# Shaping a minibinder against a fungal glutathione S-transferase

The target was a glutathione S-transferase from the fungal family Cordycipitaceae, one of a class of enzymes known for attaching glutathione to reactive compounds. The site spanned several helices and neighbouring loops, mixing hydrophobic side chains, charged groups and exposed backbone.

Target sequence: MSLIKFYRANYSSAGITDAVLAELEAAAGHPLATRIDVSLRSDTRAASFLAINPNGHVPALVLPSSGEPLWESAAITLHLGEVHGVAAGLYPDTAEERAQAAKWIVWANVNLPMHARTVARVVPGMSKKDKEEEEEEEGVRRVREMDAETARGELGRLLGVLDKGLEGREYLLERGYTLADTHVWAFMAYIKMLGVDIERWGNVKRWMESVGGREQLKGL

The starting design was an 87-residue minibinder: MRRLTFPERFQIVMEAIEEGKTEDERIEIAKEKAKERGYELTEEEIEWNRQLFKNFADQPAELYLVRLMLKGLPGDEPAEDFDFFNY

Computed backbone of the complex, before any changes:
């Protein structure tokens, strides 16, 4: 009866967990979580929130069975997959197949954020400099742009890894669509929001269209 | 005079896609809104808008996901650099 408490915020990676829960709730036919919106850098720095996630970040869950907090979007997806995803047909029930799901989920969390963050610094309107409309010395702007170009190169290499993993496959795992696809797809939506061009990775493009065509994800 | 925020520019892209406008029509809308704010879009801003349109033109679920991320009021944006993965 008790629902998961899902702490989330705008302008954050909590949207990854929003997508995962949308799949699971559609399959269950009922809510699994109560969404609790928090303000970044205010609510998330308060003692009450730090008691849930000492890092001061979202997404974070409080699990109804134990009252235990769970944070890190990858850990959240793995847990929800194990507890709710197997019965829904959205998560594997063998250790080896779960390791293949975890491979992609962890790969996304470990590899993508650093480069995405560096690219974000040159996306118009995302940097503090742009928001304050301050003029920037030309040499400083050039270094920032060079760093972003390097980060785009690394994202391109990582997209090549994803593209190769999808070669000859409809989804990341041989068994079919799983929450690994949901999780990585949500990461890729953020990458695309930064203006990263994905057209040259045909398997990634096809896969994103397939995942994004799912009815329960359209209603987010 | 304040420049268009990231959510405002993304909203222009979303509306243009939903209305079936061409890439050129959308860029002209963005230019017009910038002029209403008293500035001209830079070449970098134009190129970013083109790429965003290409990325989302046929991807409605991704638009909904990004819309969820941008659900707050435009004035609620963080004062620091946007860092999707550290908040």
């Amino acid at each position: 009866m008790s629902l998961i408490k899902f702490y989330r915020a705008n302008y954050s990676s909590a949207g990854i967990t929003d997508a995962v829960l949308a799949e699971l709730e559609a399959a269950a036919g009922h809510p699994l979580a109560t969404r609790i919106d928090v303000s970044l850098r205010s609510d998330t720095r308060a003692a009450s929130f730090l008691a849930i996630n000492p890092n001061g970040h979202v997404p974070a869950l409080v699990l109804p069975s134990s009252g235990e907090p769970l944070w890190e979007s990858a850990a959240i997806t793995l847990h929800l997959g194990e507890v709710h995803g197997v019965a829904a047909g959205l998560y594997p029930d063998t250790a080896e197949e779960r390791a293949q799901a975890a491979k992609w989920i962890v790969w996304a969390n470990v590899n993508l954020p650093m480069h995405a963050r560096t690219v974000a610094r040159v996306v118009p309107g995302m940097s503090k400099k742009d928001k304050e409309e301050e003029e920037e010395e030309e040499g400083v702007r050039r270094v920032r742009e060079m760093d972003a170009e390097t980060a785009r190169g690394e994202l391109g290499r990582l997209l090549g890894v994803l593209d190769k993993g999808l070669e000859g496959r409809e989804y990341l795992l041989e068994r079919g669509y799983t929450l690994a696809d949901t999780h990585v797809w949500a990461f890729m939506a953020y990458i695309k929001m930064l203006g990263v061009d994905i057209e040259r990775w045909g398997n990634v493009k096809r896969w994103m269209e397939s995942v994004g065509g799912r009815e329960q994800l359209k209603g987010l | 005079m304040r420049r268009l925020t990231f959510p405002e520019r993304f909203q222009i892209v979303m509306e243009a896609i939903e209305e079936g406008k061409t890439e050129d029509e959308r860029i002209e809308i963005a230019k017009e809104k910038a002029k209403e704010r008293g500035y001209e879009l830079t070449e970098e801003e134009i190129e970013w808008n083109r790429q965003l349109f290409k990325n989302f033109a046929d991807q409605p679920a991704e638009l909904y996901l990004v819309r969820l991320m941008l659900k707050g009021l435009p004035g609620d944006e963080p004062a620091e650099d946007f860092d999707f993965f550290n908040y």

Every structure and binding outcome here was computed, and none was measured. Each trial made an edit to the binder that was the running best at the time, and was compared with it.

## Helix 5 and the loop beyond it

In the first trial, Pro78Asp gave what was probably a far better binder, according to the prediction. Pro78, in the binder's helix 5, had rested against target Tyr11, whereas the aspartate only grazed target Tyr11, Leu40, Arg41 and Lys131. Elsewhere, binder Arg3 gained a salt bridge to target Asp130 and the backbone of binder Ala79 gained a hydrogen bond to target Lys131, though the losses included the salt bridge from binder Asp83 to target Arg117.

Removing a rigid proline may have let the segment resettle, with a negative charge suiting its basic neighbours. Pro78Asp was carried forward.

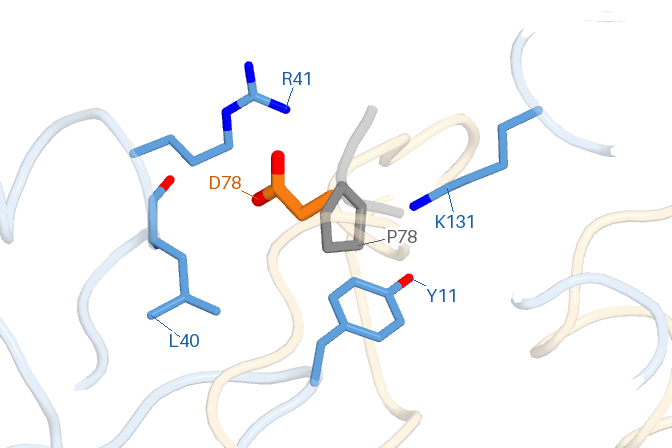
Pro78Asp, with the old side chain in gray, the new one in orange, and target Tyr11, Leu40, Arg41 and Lys131 in blue. Each close-up shows one of several predicted models, with close polar atoms joined by dashes; some don't hold up in repeat predictions, and the text doesn't count them.

When Asp76Tyr was introduced in the same helix, the prediction was looser binding. The aspartate had lain against target Tyr11, but the tyrosine found no steady partner, and binder Arg3 lost touch with target Glu133. An aromatic ring offers more surface for packing, yet here it apparently had nowhere to put it. Asp76 stayed.

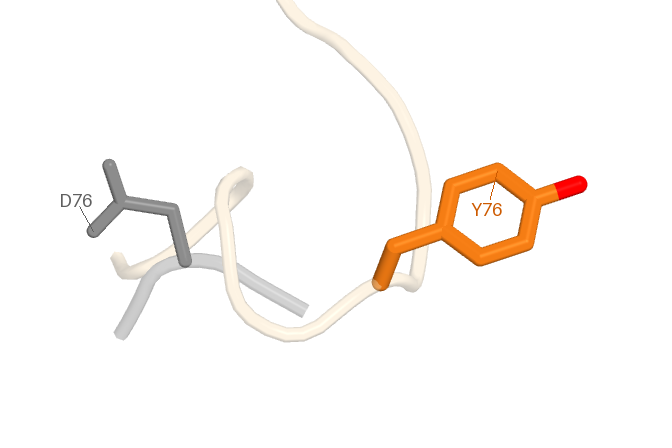
Asp76Tyr, with the old binder laid onto the new pose and no target residue close enough to draw.

Asp83Thr, in the loop after helix 5, was predicted to be strongly unfavorable for binding. Asp83 had touched target Leu40 and formed a backbone-to-backbone hydrogen bond with target Tyr11. With threonine, the binder could not be placed confidently. Threonine has the same backbone groups, so its branched shape or missing charge may have disturbed the loop conformation that presented them.

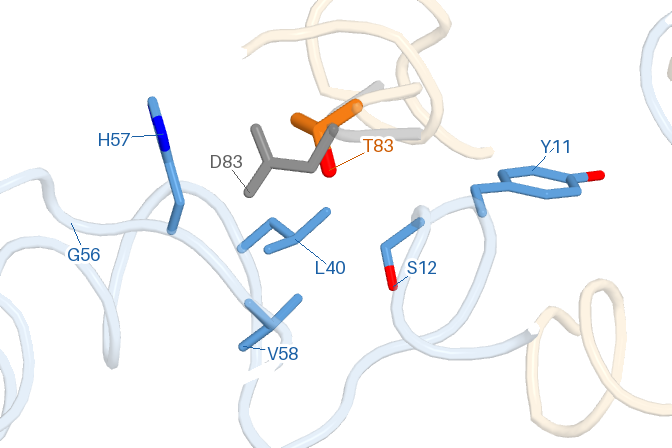
Asp83Thr among target Tyr11, Ser12, Leu40, His57 and Val58.

## Around target Lys192 and Met193

Glu62Ile, in binder helix 4, was computed to make a much worse binder. The glutamate had formed a salt bridge with target Lys192 while fitting against that lysine and target Trp185, Ala189 and Met208. The variant had no reliable pose. Isoleucine might seem to suit such hydrophobic neighbours, but it cannot pair with a positive charge, which was plausibly the important loss.

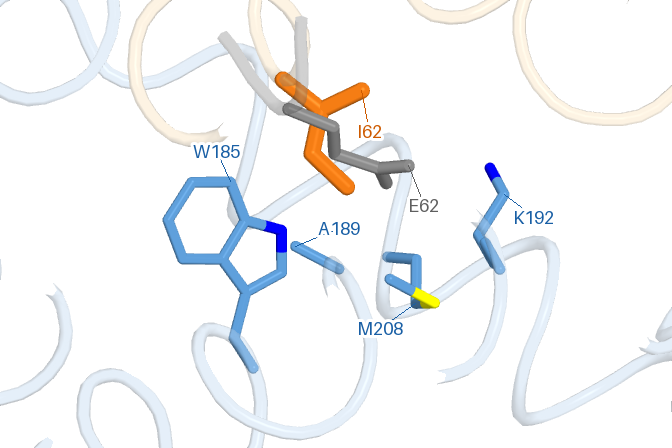
Glu62Ile beside target Trp185, Ala189, Lys192 and Met208.

With Phe10His in binder helix 1, the modelled result was far looser binding. Phe10 had leaned on target Met193, and the histidine left the binder's placement uncertain. Methionine's flexible, sulfur-containing side chain pairs well with a nonpolar ring, and histidine's smaller, more polar ring was probably a poor substitute.

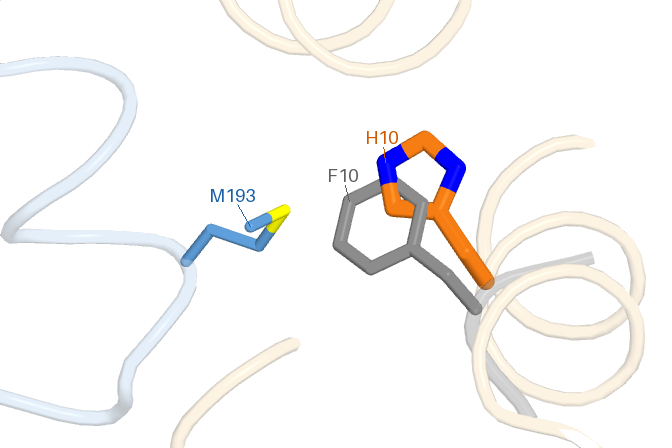
Phe10His next to target Met193.

## Helix 4 and the following loop

Leu73Phe was strongly unfavorable for predicted binding. This loop leucine had only brushed target Asn10 and Tyr11, and the phenylalanine held no consistent contact. Among other shifts, binder Leu65 lost target Gly15 while binder Leu68 gained target Leu220. These mixed changes did not explain so large a drop.

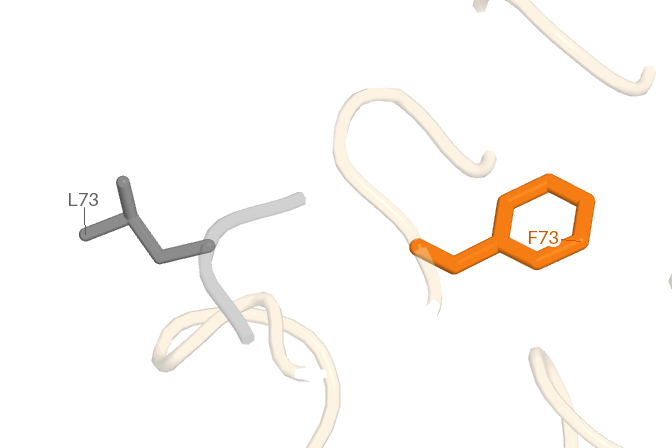
Leu73Phe, with the old binder overlaid on the new pose and no target residue near enough to show.

Tyr64Trp, in helix 4, came out of the prediction as probably a much worse binder. The tyrosine had sat against target Lys218, while the tryptophan variant yielded no trustworthy arrangement of the complex. The larger double ring may have been too bulky for this position, although no particular clash could be established.

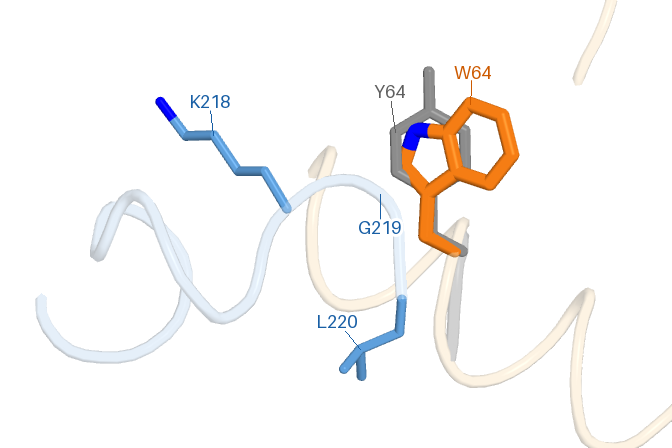
Tyr64Trp near target Lys218, Gly219 and Leu220.

## Contacts from helices 1 and 5

Introducing Phe10Asn led to much looser predicted binding. The ring that had met target Met193 was gone, and no confident pose emerged. Asparagine and histidine are both smaller and more polar than phenylalanine, so their shared outcome suggested that this position needed a sizeable hydrophobic surface.

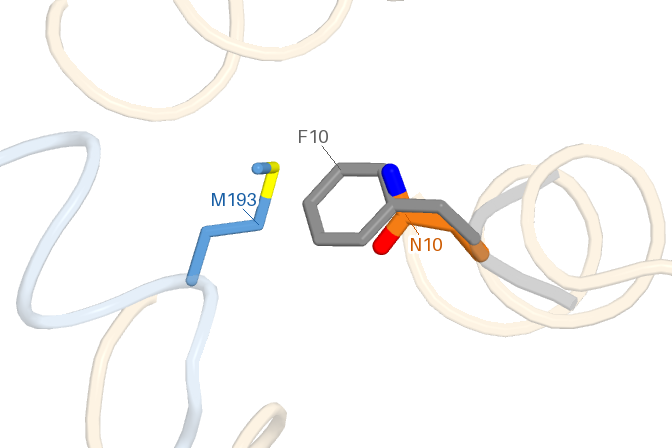
Phe10Asn alongside target Met193.

Ala79Lys, in helix 5, was computed to be highly unfavorable for binding. Ala79 had hydrogen-bonded to target Lys131 through its backbone, and the lysine variant could not be positioned reliably. A long, positive side chain may have been unwelcome near target Lys131 and Arg41. The running best still carried Pro78Asp alone.

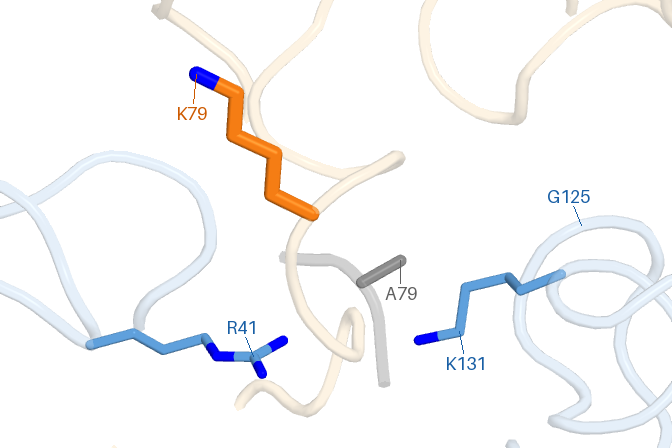
Ala79Lys, with the variant laid onto the earlier design's pose near target Arg41, Gly125 and Lys131.

## Helix 3 against the target's loops

Trp48Phe gave what was predicted to be a better binder. The tryptophan, in helix 3, had contacted target Val123 and Pro124. Phenylalanine kept those partners and also reached target Leu194 and Gly195, suggesting that the smaller ring fitted more neatly between the two loops.

Farther away, binder Phe84 regained a backbone hydrogen bond with target Ser13, while the bonds from binder Arg3 to target Asp130 and from binder Ala79 to target Lys131 disappeared. Trp48Phe joined Pro78Asp in the running best.

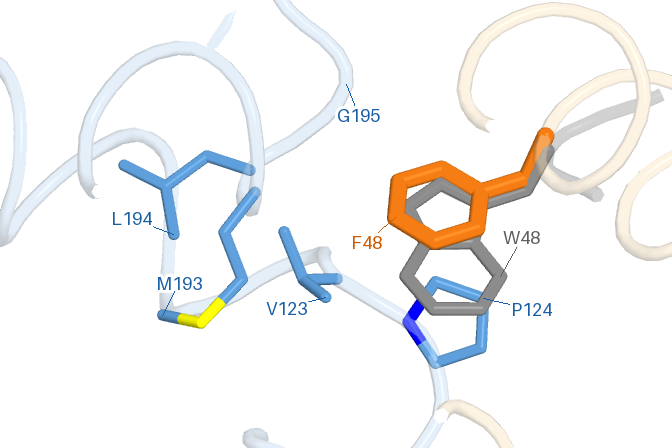
Trp48Phe with target Val123, Pro124, Met193, Leu194 and Gly195.

## The binder's C-terminal tail

When Tyr87Ser went in, modelled binding became looser. The terminal tyrosine had nestled against target Ser13, Asn109, Pro113 and Phe187. Serine made only glancing contact with target Val58, Pro59, Glu72, Ser73 and Asn109, and binder Phe10 lost its packing with target Met193. Serine retains a hydroxyl but no ring, so the missing surface was a likely cost. Tyr87 was kept.

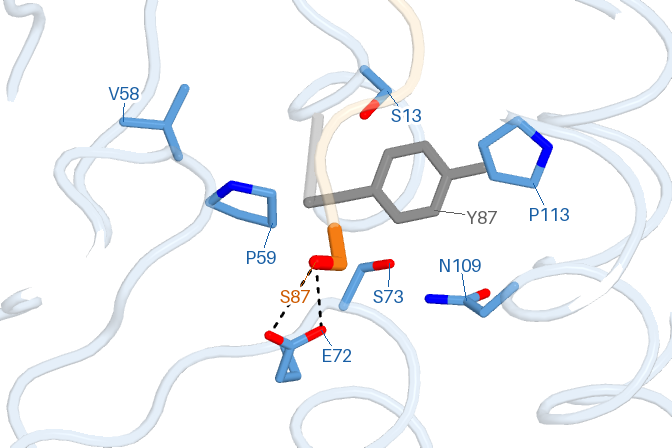
Tyr87Ser amid target Ser13, Val58, Pro59, Glu72, Ser73, Asn109 and Pro113.

Phe85Met was roughly neutral for predicted binding. Like the phenylalanine, methionine lay against target Pro113, Ala116, Phe187 and Tyr190, and its backbone hydrogen-bonded to target Arg117. It no longer packed against that arginine or target Leu194. A flexible hydrophobic chain seemed able to do most of the ring's work, but with no clear gain, the running best retained Phe85.

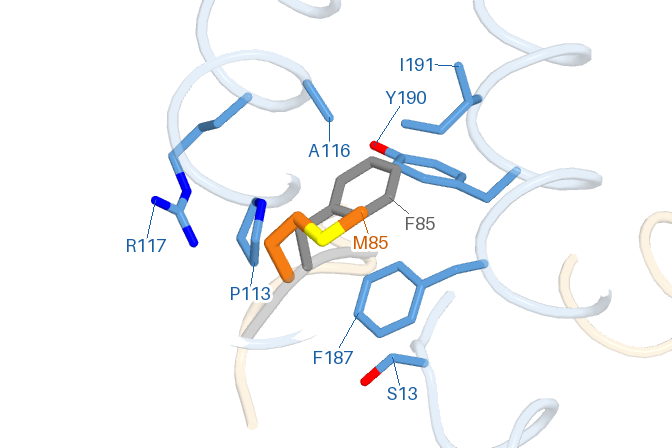
Phe85Met facing target Pro113, Ala116, Arg117, Phe187 and Tyr190.

## The faces of helices 3 and 4

Phe48Lys was judged by the prediction to be probably a far worse binder. Phe48 had bridged target Val123 and Pro124 on one side and target Leu194 and Gly195 on the other. With lysine, there was no dependable pose. Placing a charge in this largely nonpolar patch would mean shedding water for little return, which could account for the result.

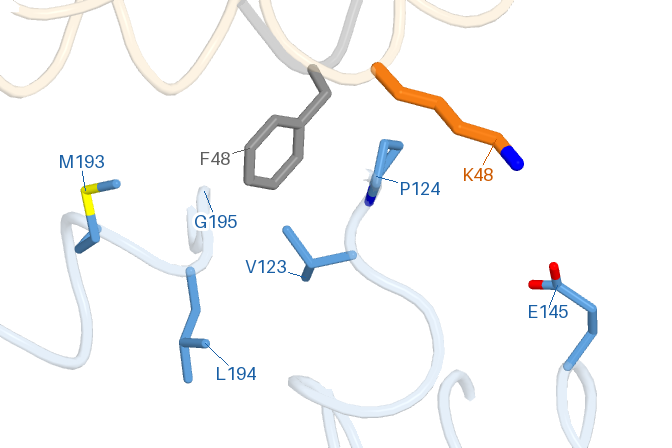
Phe48Lys near target Val123, Pro124, Glu145, Leu194 and Gly195.

With Ala61Arg in helix 4, binding was expected to be far looser. The alanine had tucked in among target Trp185, Gly212, Leu217 and Lys218, and the arginine variant had no confident placement. A space that suited a methyl group probably could not take a long, charged side chain, especially beside a target lysine.

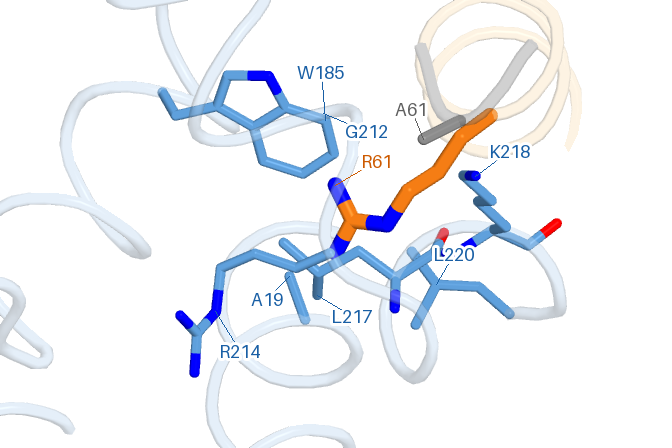
Ala61Arg, with the variant laid onto the earlier design's pose among target Trp185, Gly212, Arg214, Leu217 and Lys218.

Phe48Thr was predicted to be unfavorable for binding. Where the ring had spanned both target loops, threonine merely skimmed target Pro124. The penalty was milder than with lysine, consistent with a short, neutral residue leaving the space underfilled without adding a charge. Phe48 remained.

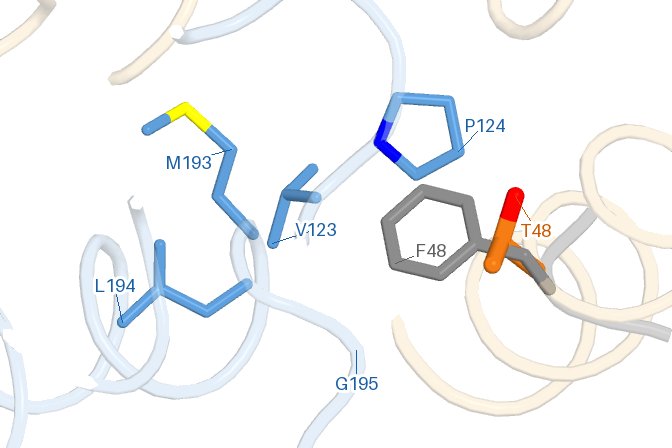
Phe48Thr beside target Val123, Pro124, Met193, Leu194 and Gly195.

Tyr64Ala produced a better binder in the prediction. In the running best, the tyrosine had only fleeting contact with target Lys218 and Gly219, whereas alanine settled against target Leu220. Binder Pro60 now met target Lys218 and binder Asp78 met target Tyr11, although binder Phe85 lost target Leu194 and binder Tyr87 lost target Pro113.

Together with the tryptophan result, this suggested that less bulk at position 64 let helix 4 sit more snugly against the end of the target chain. The edit was kept.

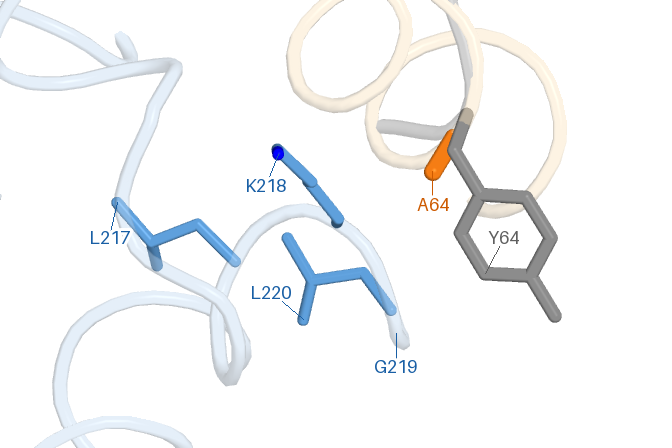
Tyr64Ala next to target Leu217, Lys218, Gly219 and Leu220.

## The whole interface

The best design overall combined Trp48Phe, Tyr64Ala and Pro78Asp, and was predicted to bind far better than the starting design.

Its sequence: MRRLTFPERFQIVMEAIEEGKTEDERIEIAKEKAKERGYELTEEEIEFNRQLFKNFADQPAELALVRLMLKGLPGDEDAEDFDFFNY

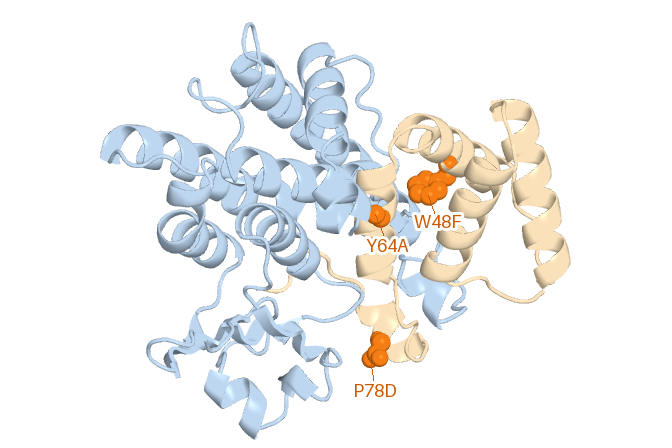
The final complex, with the target in pale blue, the binder in pale orange, and the side chains changed by Trp48Phe, Tyr64Ala and Pro78Asp as orange spheres.

The predictions favored hydrophobic side chains sized to their sites. Binder position 10 preferred phenylalanine to polar replacements against target Met193. Position 48, between the target loops bearing Pro124 and Leu194, preferred phenylalanine to tryptophan, threonine or lysine. In the binder's tail, position 85 accepted phenylalanine or methionine, while position 87 did better with tyrosine than serine.

Along binder helix 4, they favored small residues at 61 and 64, with glutamate at 62 to pair with target Lys192. In helix 5 and the loop beyond, they favored aspartate at 76, 78 and 83. The changes to avoid were extra bulk at binder positions 61, 64 and 73, positive charge at 48, 61 and 79, and loss of the acidic side chains at 62, 76 and 83.